The binder covers a surface of a bacterial rhodanese domain-containing protein where a helix bearing hydrophobic and charged side chains lies beside several largely polar loops.

Target sequence: MSGVAAEIGNIEVGEVWNRLKSDPKSMLIDVRTRAEWAFVGLADLAEIGKTPVLIEWQVYPSNEIDPQFVKKLSDELANRGADLESDLFFVCRSGQRSFSAASVMAEAGYKSCHNVADGFEGPMDGDQHRGMIAGWKAKRLPWAQS

Starting sequence of the 65-residue helical minibinder: SVTPEELKIQEELIRRAKEAYDEGDKKELKEVSKEIKEYYPKAKRKSLIFKLAMQIIHVIENGID

Computed backbone of the complex, before any changes:
Amino acid sequence: MSGVAAEIGNIEVGEVWNRLKSDPKSMLIDVRTRAEWAFVGLADLAEIGKTPVLIEWQVYPSNEIDPQFVKKLSDELANRGADLESDLFFVCRSGQRSFSAASVMAEAGYKSCHNVADGFEGPMDGDQHRGMIAGWKAKRLPWAQS
Amino acid sequence: SVTPEELKIQEELIRRAKEAYDEGDKKELKEVSKEIKEYYPKAKRKSLIFKLAMQIIHVIENGID
């Protein structure tokens, strides 16, 4: 079989929600830092019987990509019963880290990796507030702070 | 464990940082970030949330997306 030439596609948060709701094998992968999860909040998937997979792409304080990212995520996906065919939706603050993480996992053999467009917080508005124009928060999808 | 005095200071700094972030108050966010950075090495014990407040400042200042 020839290698997949398809690039990582962007998917809108509303469609991510619909796919997570309708496909029990689909998963949301949050690659933000632990501080962001605690301070900014997390997607709340409880009403559809899921929890986000939480694996940091870049680690404090160096901001280096975690050299164990692929192993950590692969182990967690296996623990949750996912396989190489599962739909995986990667989210970060506004789309950069998650695009890179999706690309790396696709290279590792996962066949259905997608980048969540605009991420959790999205871009700033005219008053320099995030979460107002696009992204998980702006679309008013369920989320909670701890 | 964090003493009651240290906890009060840390909770107030966390509250100010979160409010400044939520309201988009760049001036206050910069000011409270400075206060957190100055206090951090002096705190004998640090709550988990306070340690994470230092880390979120790092995310913001480095434009991590």

The binder's first and third helices meet the target helix around Ala35 and Phe39, and its C-terminal tail lies along target residues Arg93 to Arg97. All structures and changes in binding described here are computed predictions, not measurements. Each mutant carries one substitution in the binder and is compared with the parent sequence, the best design up to that point.

## Mutant 1: position 22

Glutamine in place of Asp22 leaves predicted affinity about the same. The aspartate grazes target His129, whereas glutamine hydrogen-bonds to target Gln145, an exchange with no evident benefit. Asp22 stays.

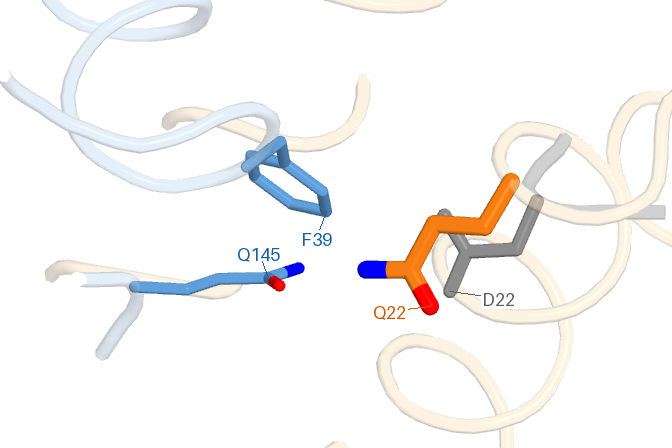
Glutamine (orange) in place of Asp22 (gray), with target Phe39 and Gln145 in blue. The close-ups each come from a single predicted structure, whose polar contacts are dashed; the text goes by what most predictions agree on, which may be fewer bonds.

## Mutant 2: position 17

Leucine in place of Ala17 is expected to enhance affinity. Alanine, in the first helix, makes no lasting contact with the target, while leucine just reaches target Phe39 and may help enclose its ring. Leu17 enters the parent sequence.

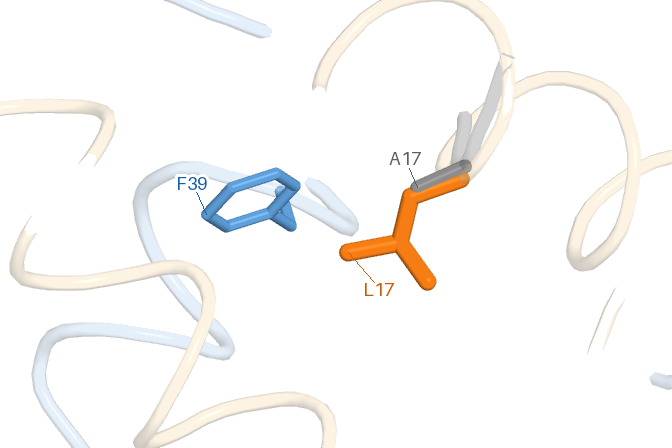
Leucine in place of Ala17, with target Phe39.

## Mutant 3: position 62

Valine in place of Asn62 has little effect on predicted binding. A faint contact with target Asn63 disappears, as does the packing of binder His58 against that residue. Binder Lys18 and Gln55 settle against target Phe39 and Ala35, respectively, perhaps compensating. Asn62 is retained.

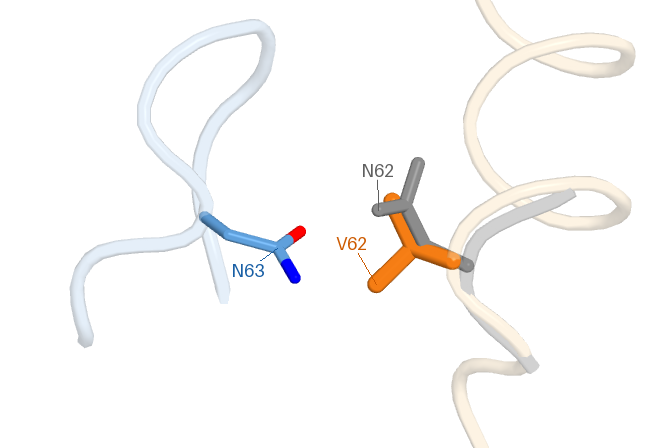
Valine in place of Asn62, with target Asn63.

## Mutant 4: position 14

With alanine in place of Ile14, predicted affinity is higher. Both side chains rest against target Phe39, but binder Lys18 now also meets that ring, and binder Asp22 hydrogen-bonds to target Gln145. A smaller residue may let the first helix sit more snugly. Ala14 is carried forward.

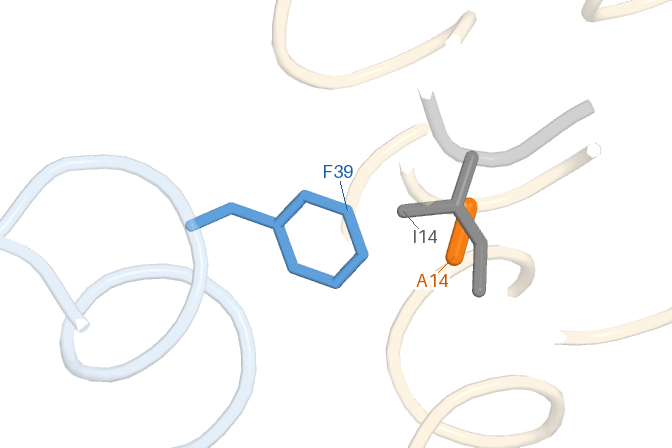
Alanine in place of Ile14, with target Phe39.

## Mutant 5: position 48

Aspartate in place of Leu48 gives essentially the same predicted affinity. A glancing contact with target Arg34 becomes a salt bridge, whose benefit may be offset by the cost of drawing both charges away from water. Leu48 stays.

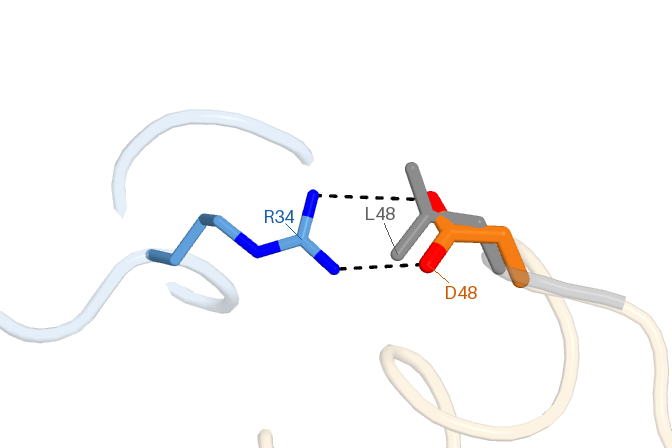
Aspartate in place of Leu48, with target Arg34.

## Mutant 6: position 56

Phenylalanine in place of Ile56 is predicted to boost binding greatly. From the third helix, isoleucine contacts target Ala35, Glu36 and Phe39. Phenylalanine keeps these partners and reaches target Val40, suggesting that the larger nonpolar side chain fills the site better. Although binder Lys26 loses its packing against target Gln128, Phe56 joins the parent sequence.

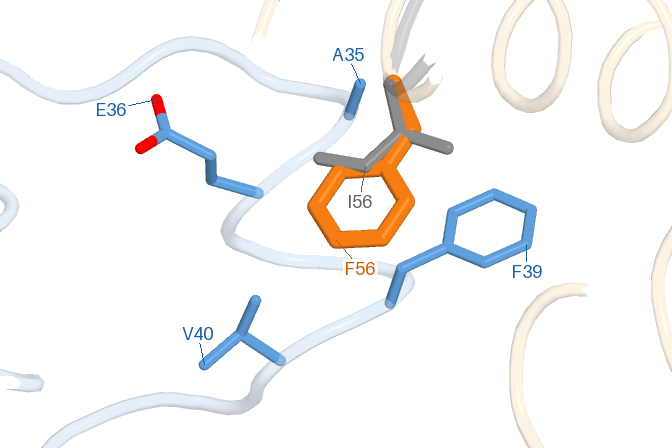
Phenylalanine in place of Ile56, with target Ala35, Glu36, Phe39 and Val40.

## Mutant 7: position 55

The mutant with threonine in place of Gln55 is expected to bind about as well as the parent sequence. Either residue lies against target Ala35 and Tyr60, so the shorter one appears sufficient. Binder Lys26 trades its hydrogen bond to target Gln128 for packing. Gln55 is kept.

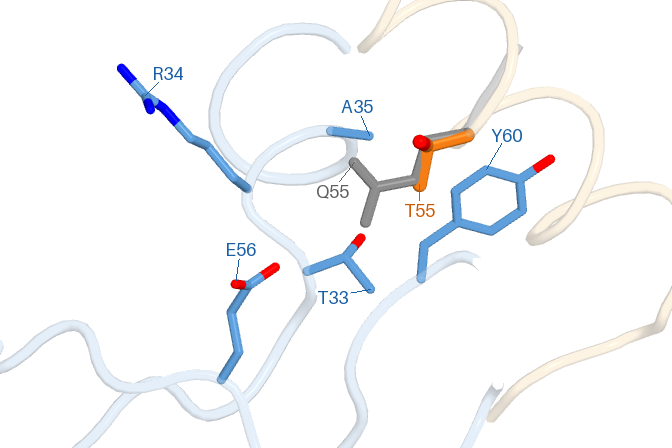
Threonine in place of Gln55, with target residues including Ala35 and Tyr60.

## Mutant 8: position 18

Arginine in place of Lys18 makes no appreciable difference to predicted affinity. Both touch target Phe39, and arginine exchanges packing against target Gln145 for hydrogen bonds to the target backbone at Ala38 and Ser146. The arrangements seem comparable, and Lys18 remains.

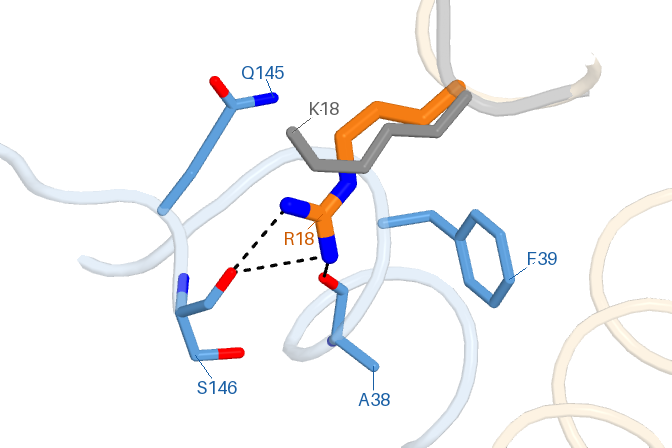
Arginine in place of Lys18, with target Ala38, Phe39, Gln145 and Ser146.

## Mutant 9: position 60

Aspartate in place of Ile60 is expected to reduce affinity sharply. Isoleucine has no persistent target contact, whereas aspartate forms a salt bridge with target Arg93, and binder Lys18 gains a hydrogen bond to the backbone of target Ser146. These gains do not explain the result. Replacing a hydrophobic helix residue with a charge may unsettle the binder's own fold. Ile60 stays.

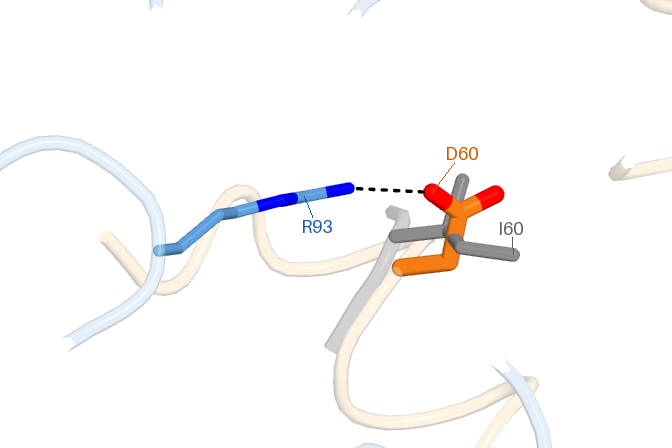
Aspartate in place of Ile60, with target Arg93.

## Mutant 10: position 52

With serine in place of Leu52, predicted affinity is much lower. Leucine sits against target Arg34 and Ala35, while serine only skims target Ala35 and Phe39. The small polar side chain probably leaves this patch poorly covered. Leu52 is retained.

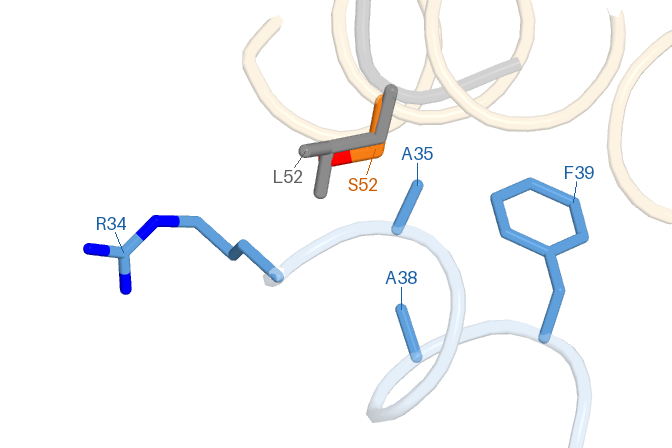
Serine in place of Leu52, with target Arg34, Ala35, Ala38 and Phe39.

## Mutant 11: position 55

Glutamate in place of Gln55 leaves predicted binding largely unaltered. Contact with target Tyr60 persists, and a salt bridge to target Arg34 replaces packing against target Ala35. Together with the threonine mutant, this suggests a position tolerant of different polar residues. The parent sequence keeps Gln55.

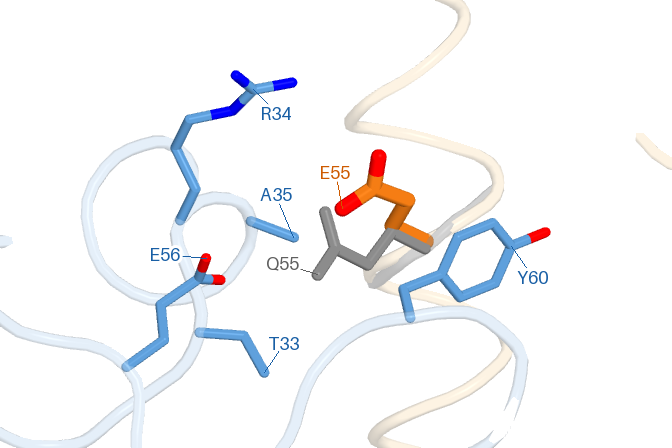
Glutamate in place of Gln55, with target residues including Arg34, Ala35 and Tyr60.

## Mutant 12: position 52

The mutant with phenylalanine in place of Leu52 is expected to be a weaker binder. The ring keeps leucine's contacts with target Arg34 and Ala35 and adds target Ala38 and Phe39, so contacts alone do not account for the decline. A rigid, bulky ring may fit less comfortably here. Leu52 stays.

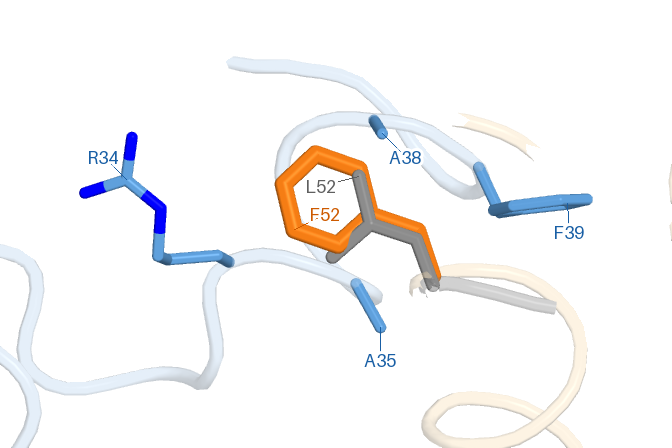
Phenylalanine in place of Leu52, with target Arg34, Ala35, Ala38 and Phe39.

## Mutant 13: position 56

Tyrosine in place of Phe56 is predicted to diminish binding greatly. Both rings contact target Ala35, Glu36, Phe39 and Val40. Elsewhere, binder Tyr21 loses its packing against target Glu121, and binder His58 gains a hydrogen bond to the backbone of target Pro61. The added hydroxyl may be costly to bury in a closely fitting site. Phe56 is kept.

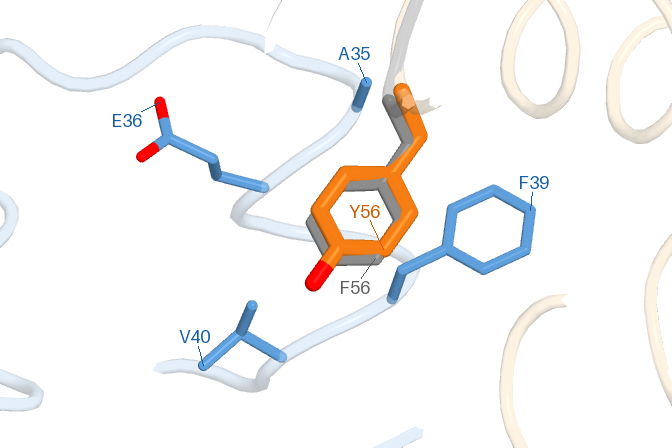
Tyrosine in place of Phe56, with target Ala35, Glu36, Phe39 and Val40.

## Mutant 14: position 33

With lysine in place of Ser33, predicted affinity is effectively unchanged. Neither residue engages the target consistently from this site in the second helix, and a new hydrogen bond from binder Lys18 to the backbone of target Ser146 brings no apparent advantage. Ser33 remains.

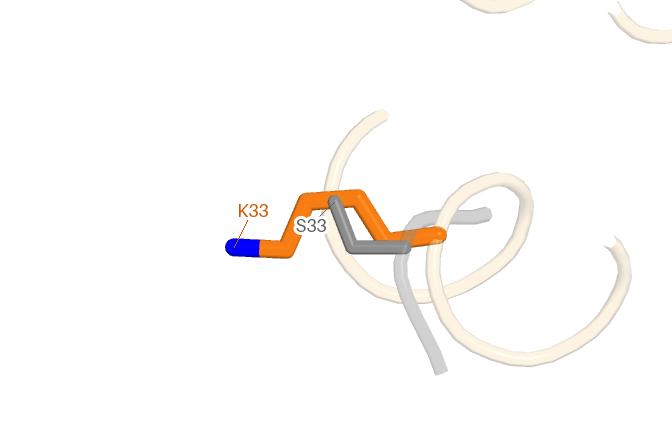
Lysine in place of Ser33, with no target residue near enough to be shown.

## Mutant 15: position 56

Alanine in place of Phe56 yields what is expected to be a far weaker binder. Of the ring's target partners, only Phe39 remains, and binder Leu52 and Gln55 also lose their packing against target Ala35. The site is probably left underfilled, despite new contacts from binder His58 and Ile64 to target Pro61 and Asn63, respectively. Phe56 stays.

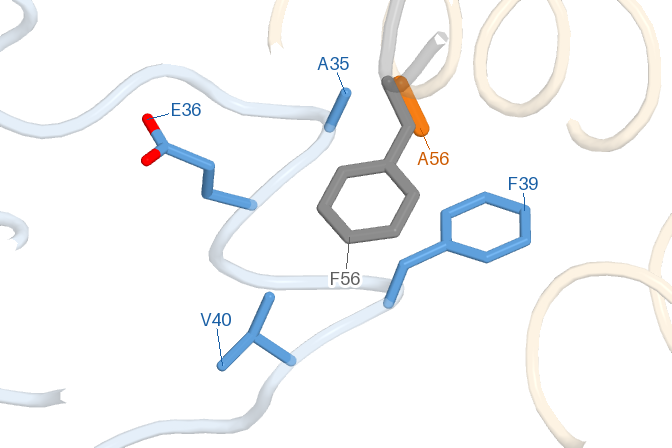
Alanine in place of Phe56, with target Ala35, Glu36, Phe39 and Val40.

## Mutant 16: position 21

Predicted affinity is far lower with methionine in place of Tyr21. Tyrosine, in the first helix, hydrogen-bonds to target Arg93 and Glu121 and leans against the latter. Methionine merely brushes target Phe39 and Val40, so the loss of a polar anchor is the likely cause. Tyr21 is retained.

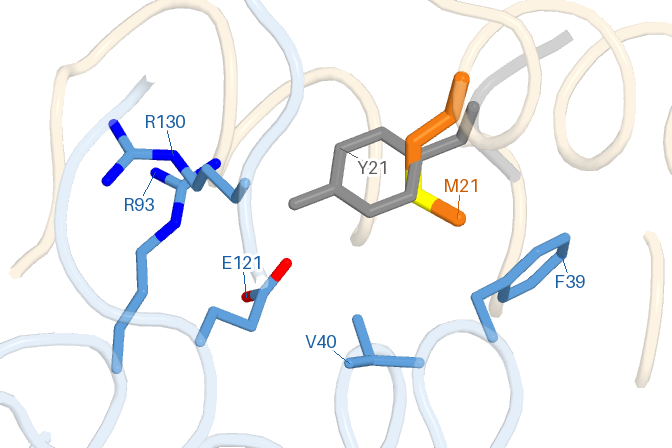
Methionine in place of Tyr21, with target Phe39, Val40, Arg93, Glu121 and Arg130.

## Mutant 17: position 14

Phenylalanine in place of Ala14 is expected to reduce affinity severely. Either residue contacts target Phe39, but binder Ile49 no longer does in the mutant. Crowding around that target ring is a plausible cause, consistent with alanine also outranking isoleucine here. Ala14 stays.

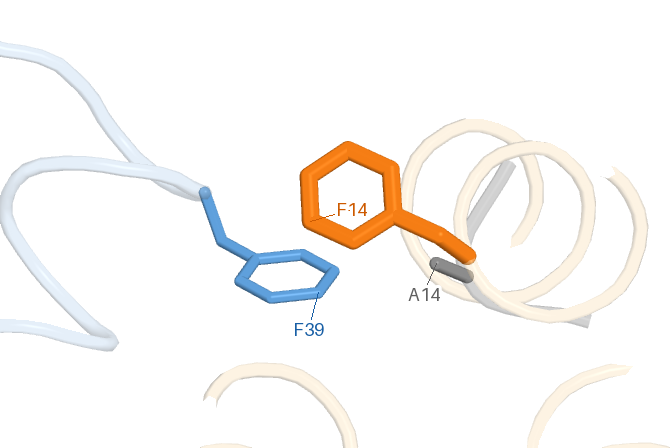
Phenylalanine in place of Ala14, with target Phe39.

## Mutant 18: position 52

Arginine in place of Leu52 is predicted to diminish binding strongly. It keeps contact with target Arg34 and Ala35 and reaches target Phe39, but puts a positive charge close to that of Arg34. Repulsion probably contributes, and binder Gln55 also loses its packing against target Ala35. Leu52 is kept.

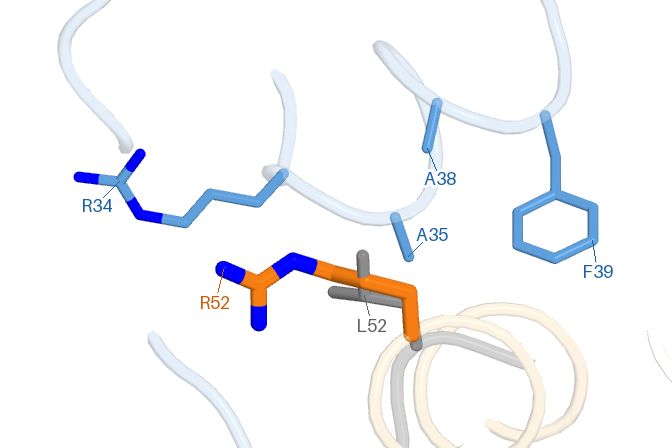
Arginine in place of Leu52, with target Arg34, Ala35, Ala38 and Phe39.

## Final design and target preferences

The best design of the series has alanine in place of Ile14, leucine in place of Ala17 and phenylalanine in place of Ile56. Its predicted affinity is much higher than that of the starting sequence, and its interface is modelled with confidence.

Final sequence: SVTPEELKIQEELARRLKEAYDEGDKKELKEVSKEIKEYYPKAKRKSLIFKLAMQFIHVIENGID

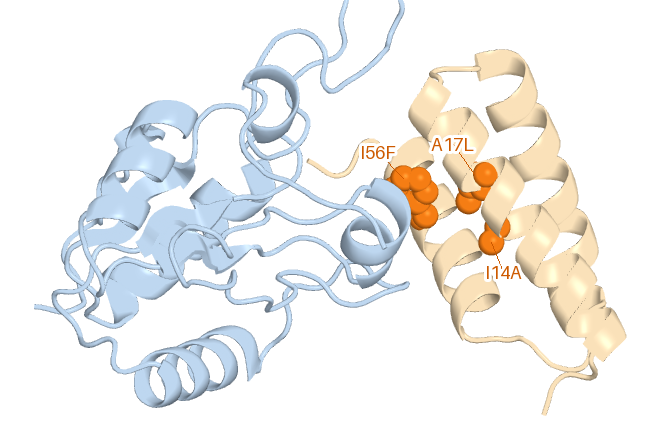
The final complex, with the target in pale blue, the binder in pale orange and the side chains that differ from the start as orange spheres.

The predictions favor a closely fitted, mostly nonpolar surface around target Ala35, Phe39 and Val40. On the binder, this means phenylalanine at position 56, leucine at 52 and 17, and a small residue such as alanine at 14. Binder Tyr21 supplies a polar anchor to target Arg93 and Glu121. Binder His58, Val59, Ile64 and Asp65 extend the modelled interface, with Asp65 forming a salt bridge to target Arg130, although no mutant tests these positions.

The predictions disfavor bulk at binder position 14, methionine at 21, a small polar, aromatic or positive residue at 52, truncation or an added hydroxyl at 56, and aspartate at 60. Binder positions 18, 22, 33, 48, 55 and 62 tolerate the substitutions tried, but new salt bridges or hydrogen bonds there bring no predicted gain. On this surface, the predictions favor refining the nonpolar fit while preserving the existing tyrosine anchor.